The target is the anti-sigma factor antagonist from an unclassified Marinomonas, possibly a single domain of it.

Target sequence: MIMQTQYDEKKHALVIQIEGRFDFSCHKAFKDAYSSVESNCKFELDMTKVTYVDSSALGMLLLLRDYAGGDQGEIVLSHCNDAVEKILRIANFDRLFSLH

Starting minibinder sequence: NNNEEESEEEREKREKEELIEFLKESIEALERIIAELKEGDEDEEYIKQMEEALKAQKDELEEVENQ

All structures and binding outcomes described here were computed, and none was measured.

The first mutant of the starting binder carried E18L and Q49L, and it was classified as affinity-reducing in the prediction. E18, in the binder's first helix, had rested against target F24, and Q49, in its second helix, against target N92. With both leucines present, the binder could not be placed reliably, so neither swap could be singled out. The starting design remained the current lead.

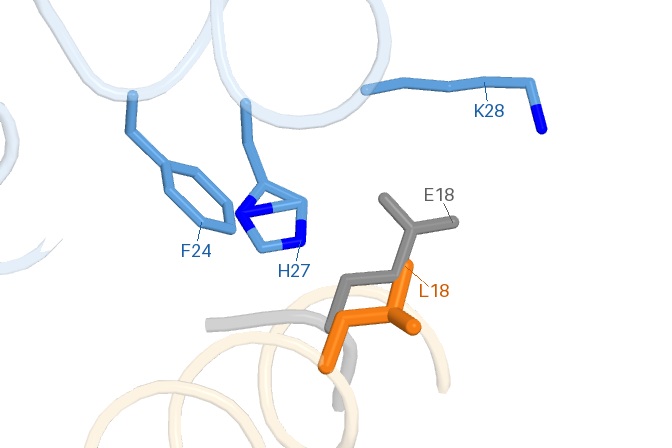
E18L is shown near target F24, H27 and K28, with the old side chain in gray, the new one in orange and target residues in blue. In every panel, a dashed line is a polar contact in that particular model; the description keeps to bonds found in a majority of the models.

The binder was next changed by F22Y and E60F. What followed for predicted binding was severe impairment. F22 had nestled among target F24, S56, G59, M60 and L63, whereas binder E60 only grazed target S55. The mutant had no dependable docked structure. A tyrosine hydroxyl may have been hard to bury in that largely nonpolar site, although E60F could also have contributed.

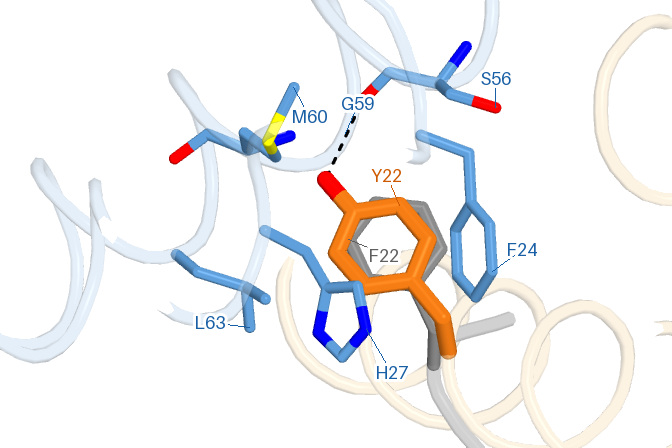
F22Y is shown with target F24, H27, S56, G59, M60 and L63.

Swapping in R32M left the design a far weaker predicted binder. R32, in the first helix, had formed a salt bridge with target D66, which uncharged methionine could not replace. No convincing complex emerged. Because this swap came alone, it suggested that the charge pair was an important anchor.

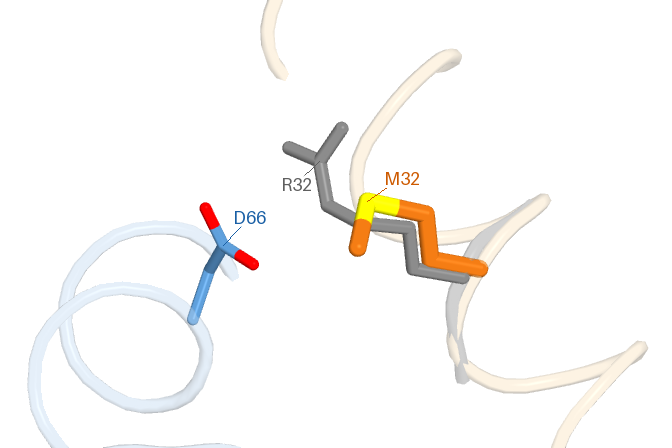
R32M is shown with target D66.

What E18M and A29L produced together was weaker computed binding. Binder E18 had touched target F24, and A29, further along the first helix, had sat against target L62. The mutant's placement was uncertain. Leucine may have been too bulky where alanine fitted, but its effect could not be separated from that of E18M.

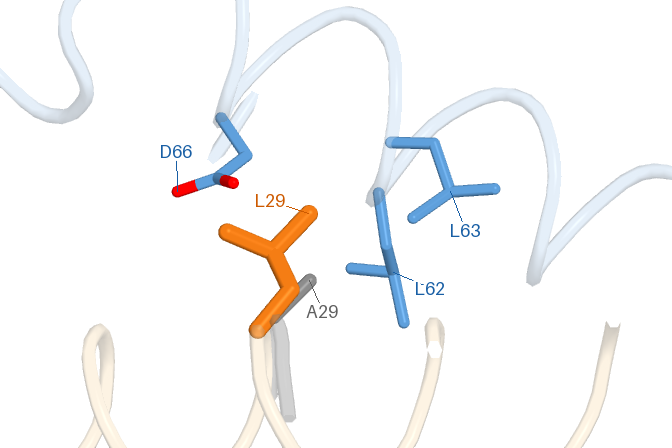
A29L is shown near target L62, L63 and D66, with the mutant overlaid on the earlier design's pose.

The model suggested that A53R enhanced recognition of the target. A53, in the second helix, had made no consistent contact, while arginine reached target A91 and F93. Those partners were nonpolar, so the gain probably came from the long, flexible side chain covering surface that alanine could not reach. This mutant became the current lead.

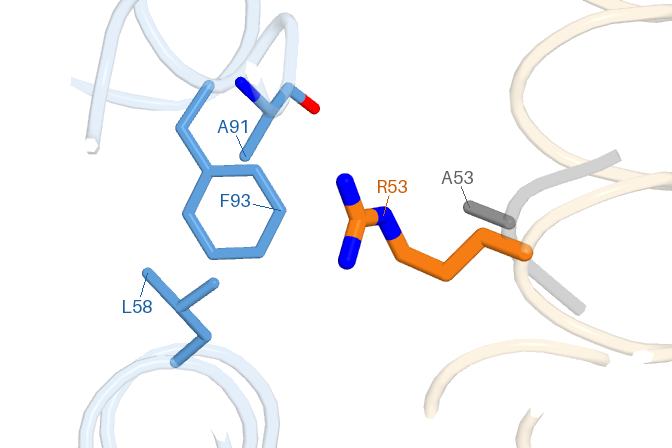
A53R is shown with target L58, A91 and F93.

The mutant combining E36R and Q49S was classed as affinity-enhancing in the prediction. Binder E36 had formed a salt bridge with target R65 but also lay close to the like charge of target D71. Arginine gave up that bridge and brushed D71 instead. At binder position 49, serine preserved the hydrogen bond that glutamine made to target N92. Relief of repulsion was a plausible explanation, though neither swap was tested alone. Both were carried forward.

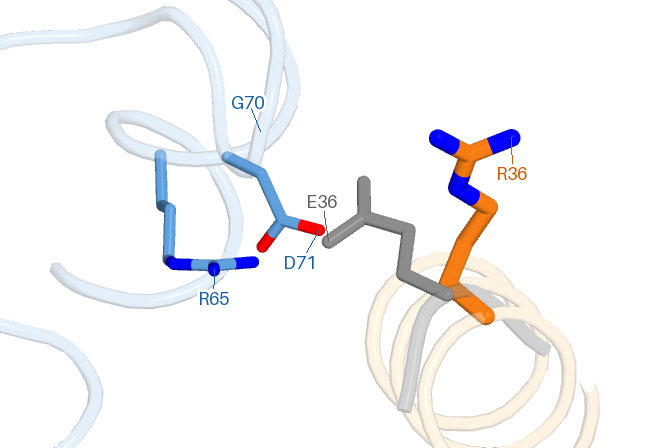
E36R is shown with target R65, G70 and D71.

The binder was then changed by M50F, with essentially no net effect on predicted binding. In the second helix, methionine had leaned on target N92, and phenylalanine extended that contact to target F93 and L96. However, binder S26 lost its contact with target G59, and binder R53 lost those with target A91 and F93. Gains and losses appeared to cancel, and the current lead kept M50.

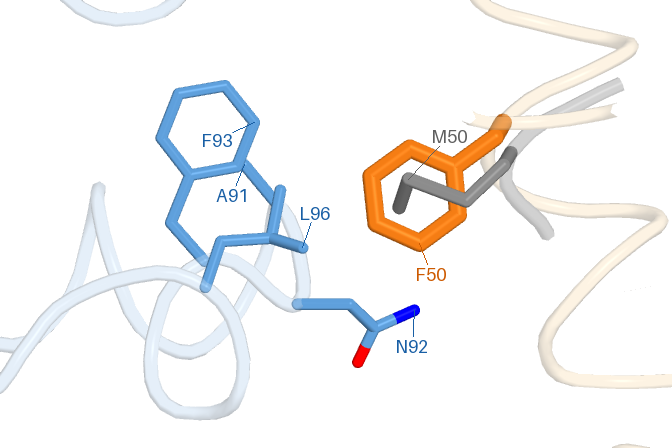
M50F is shown with target A91, N92, F93 and L96.

Swapping in D43E left the design about as good a binder in the model. From the loop between the binder's helices, both aspartate and glutamate formed a salt bridge with target R95, so the extra length seemed to matter little. Binder R14 also came near the like charge of target K28. The swap was not kept.

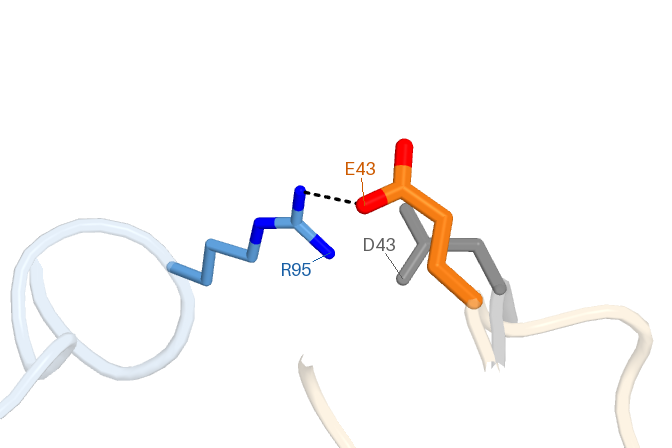
D43E is shown with target R95.

What Q57T produced was roughly unaltered computed binding. Q57, in the second helix, had only skimmed target G59 and L62, and the shorter threonine made no lasting contact. Elsewhere, binder E25 gained a salt bridge with target K31, while binder S26 slipped off target G59. Position 57 appeared peripheral, and the current lead was unchanged.

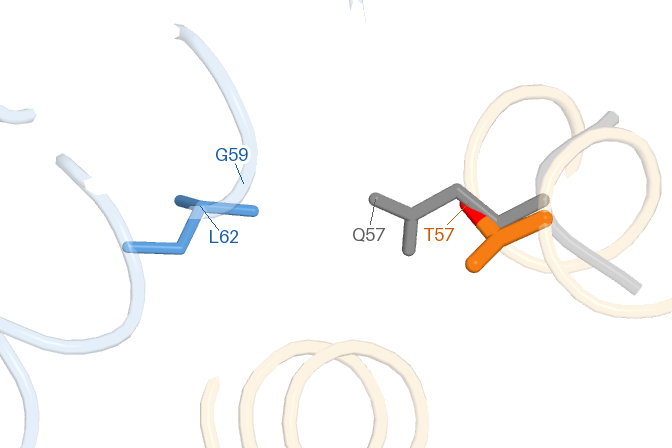
Q57T is shown with target G59 and L62.

The model suggested that Y46E hindered recognition of the target. Y46, in the second helix, had lain against target N92 and R95 and hydrogen-bonded to the N92 backbone. Glutamate still touched R95 and formed a salt bridge with it, but abandoned N92. Binder E42 lost its own bridge to R95, and binder R53 left target A91, although binder M50 picked up target F93. The new charge pair apparently just displaced an existing one, at the cost of tyrosine's hydrogen bond.

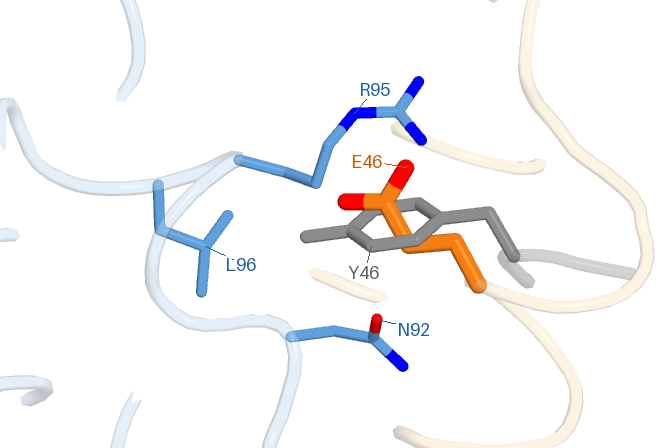
Y46E is shown with target N92, R95 and L96.

The mutant with E18Q and R32Q was classified as strongly affinity-reducing in the prediction. Binder E18 had only light contact with target F24 and H27, while binder R32 held the salt bridge to target D66. No trustworthy bound arrangement was found. The result echoed R32M and suggested that a neutral polar group could not stand in for the charge, although E18Q may have shared the blame.

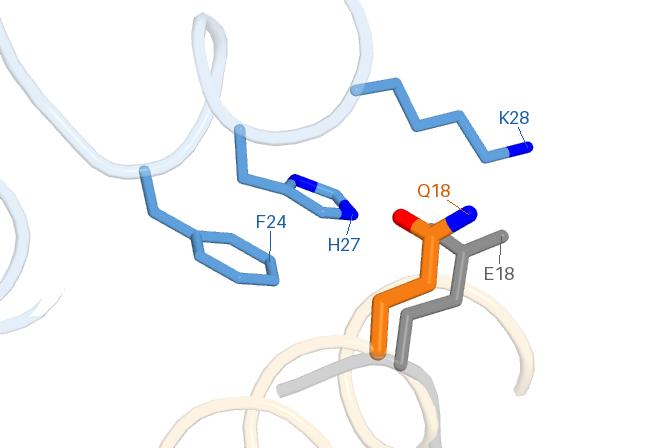
E18Q is shown near target F24, H27 and K28, with the mutant overlaid on the earlier design's pose.

The binder was changed by S26L, and predicted binding was enhanced. Serine, in the first helix, had touched only target G59, whereas leucine also reached target L62. Glycine's lack of a side chain probably left room for a larger hydrophobic group. Binder E25 gained a salt bridge with target K31, and binder Y46 met target L96. The gain came despite binder S49 losing its hydrogen bond to target N92 and binder R53 drawing back from target A91 and F93. This mutant became the current lead.

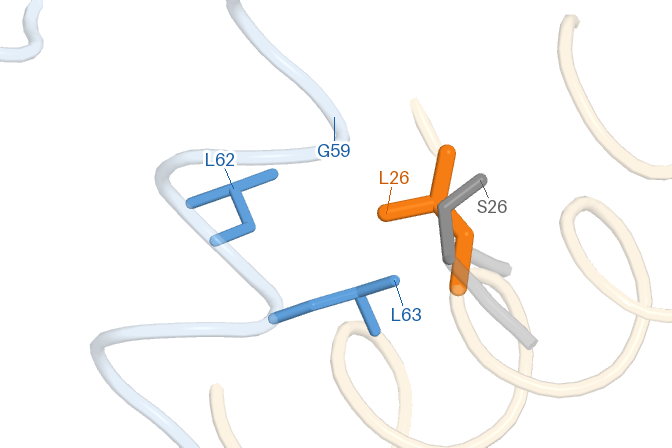
S26L is shown with target G59, L62 and L63.

Swapping in G40K made the design a stronger predicted binder. Glycine, at the end of the first helix, had offered the target no regular contact. Lysine formed a salt bridge with D71 in a target loop, which apparently outweighed the loss of contact between binder Y46 and target L96. K40 joined the current lead.

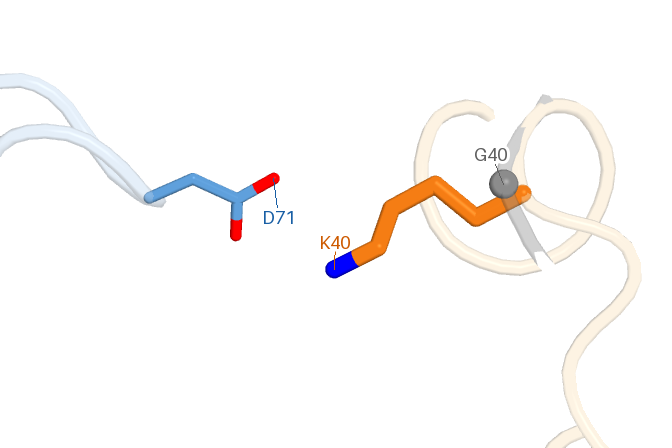
G40K is shown with target D71.

What R32Y and I33A produced was much weaker computed binding. Binder R32 had paired with target D66, and neighbouring I33 had lightly touched target L62 and R65. The model could not settle on a complex. Trimming I33 may have hurt, but tyrosine, like methionine and glutamine before it, lacked the positive charge that D66 seemed to require.

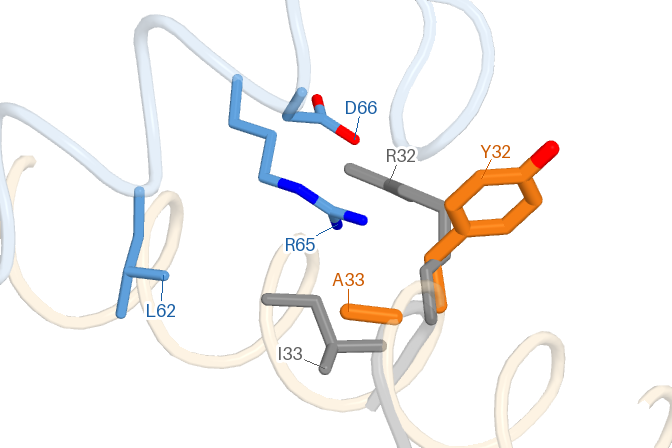
R32Y and I33A are shown with target L62, R65 and D66.

The model suggested that L19R and M50F together improved recognition of the target. In the first helix, R19 kept leucine's contact with target F24 and added a hydrogen bond to target S56. Binder M50 had by then only grazed target L96, while F50 sat against both N92 and L96. Binder F22 gained contact with target H27 as binder E18 lost it, binder I33 settled onto target L62, and binder Y46 regained its hydrogen bond to the target N92 backbone. M50F alone had been neutral, but in an earlier background, so the credit could not be divided. Both swaps entered the current lead.

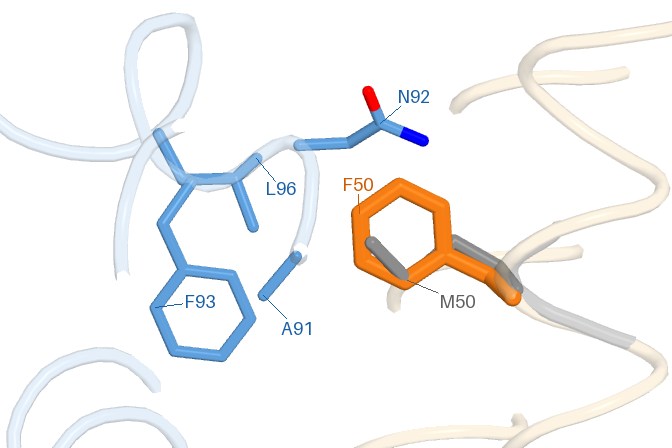
M50F is shown with target A91, N92, F93 and L96.

The R53Y mutant was classed as affinity-reducing in the prediction. Binder R53 had only loose contact with target L58, L62, A91 and F93. Tyrosine pressed against L62 and hydrogen-bonded to the backbone of target S55 and G59. These seemingly better contacts did not explain the decline, and arginine was retained.

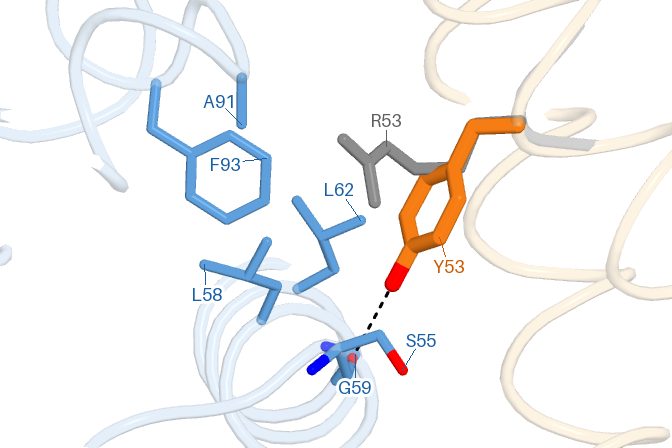
R53Y is shown with target S55, L58, G59, L62, A91 and F93.

The binder was changed by E4P, and no appreciable effect on predicted binding followed. Position 4 lay in the loop at the binder's N-terminus, where neither glutamate nor proline engaged the target consistently. The current lead kept E4.

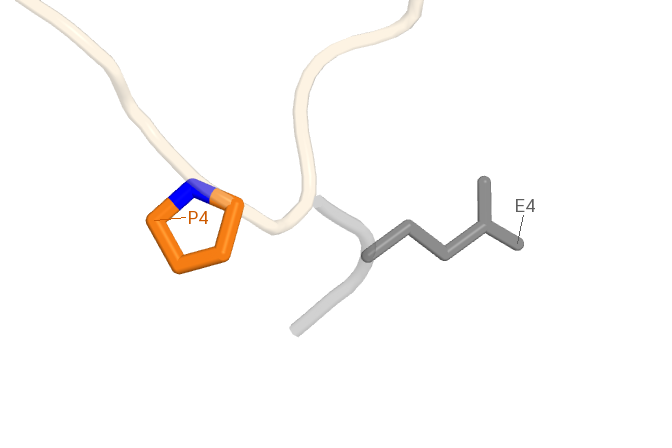
E4P is shown with the old binder overlaid on the new pose and no target residue close enough to be drawn.

Swapping in F50Y left the design a weaker binder in the model. Phenylalanine had contacted target N92 and L96, but tyrosine kept only L96. Binder Y46 and S49 both lost their hydrogen bonds to N92, and binder L30 parted from target L62. The added hydroxyl seemed to unsettle a site that had accepted nonpolar methionine and phenylalanine, so F50 stayed.

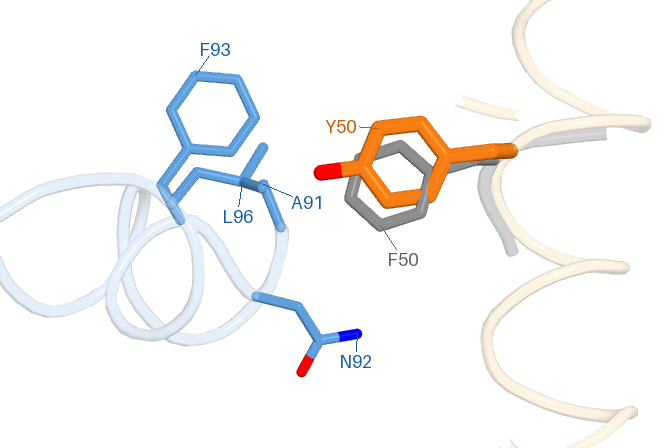
F50Y is shown with target A91, N92, F93 and L96.

The best design overall carried L19R, S26L, E36R, G40K, Q49S, M50F and A53R. It had a confidently modelled interface and was predicted to bind far better than the starting binder.

Final sequence: NNNEEESEEEREKREKEERIEFLKELIEALERIIARLKEKDEDEEYIKSFEERLKAQKDELEEVENQ

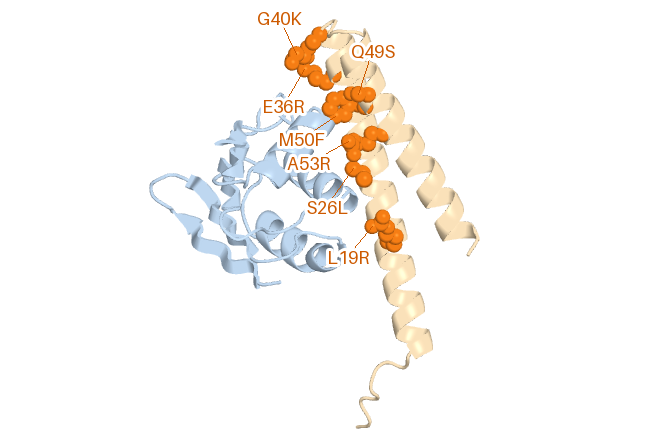
The final complex is shown with the target in pale blue, the binder in pale orange and the side chains that differ from the start as orange spheres.

For this target, the predictions favored a hydrophobic core on the binder's first helix. F22 sat among target F24, M60 and L63, L26 covered target G59 and L62, and L30 and I33 also met L62. Charged residues flanked that core. Positive charge at binder position 32, facing target D66, was the clearest requirement, and R36 and K40 both paired with target D71 in the final model. Binder E25 and E42 complemented target K31 and R95, while binder R19 lay against target F24 and hydrogen-bonded to S56.

On the second helix, the predictions favored Y46 and a small hydrogen-bonding residue at 49 beside target N92, with a nonpolar side chain at 50 against target N92 and L96. At binder position 53, arginine was preferred to alanine or tyrosine, even though its final contacts were slight.

The swaps to avoid were those that removed the charge at 32, traded Y46 for an acid, or put tyrosine at 50 or 53. F22Y, A29L, I33A, Q49L, E60F and replacements of E18 also warranted caution, although they fared poorly only in pairs. The swaps tried at 4, 43 and 57 made little predicted difference. Throughout, a new contact was best judged alongside whatever it displaced elsewhere in the interface.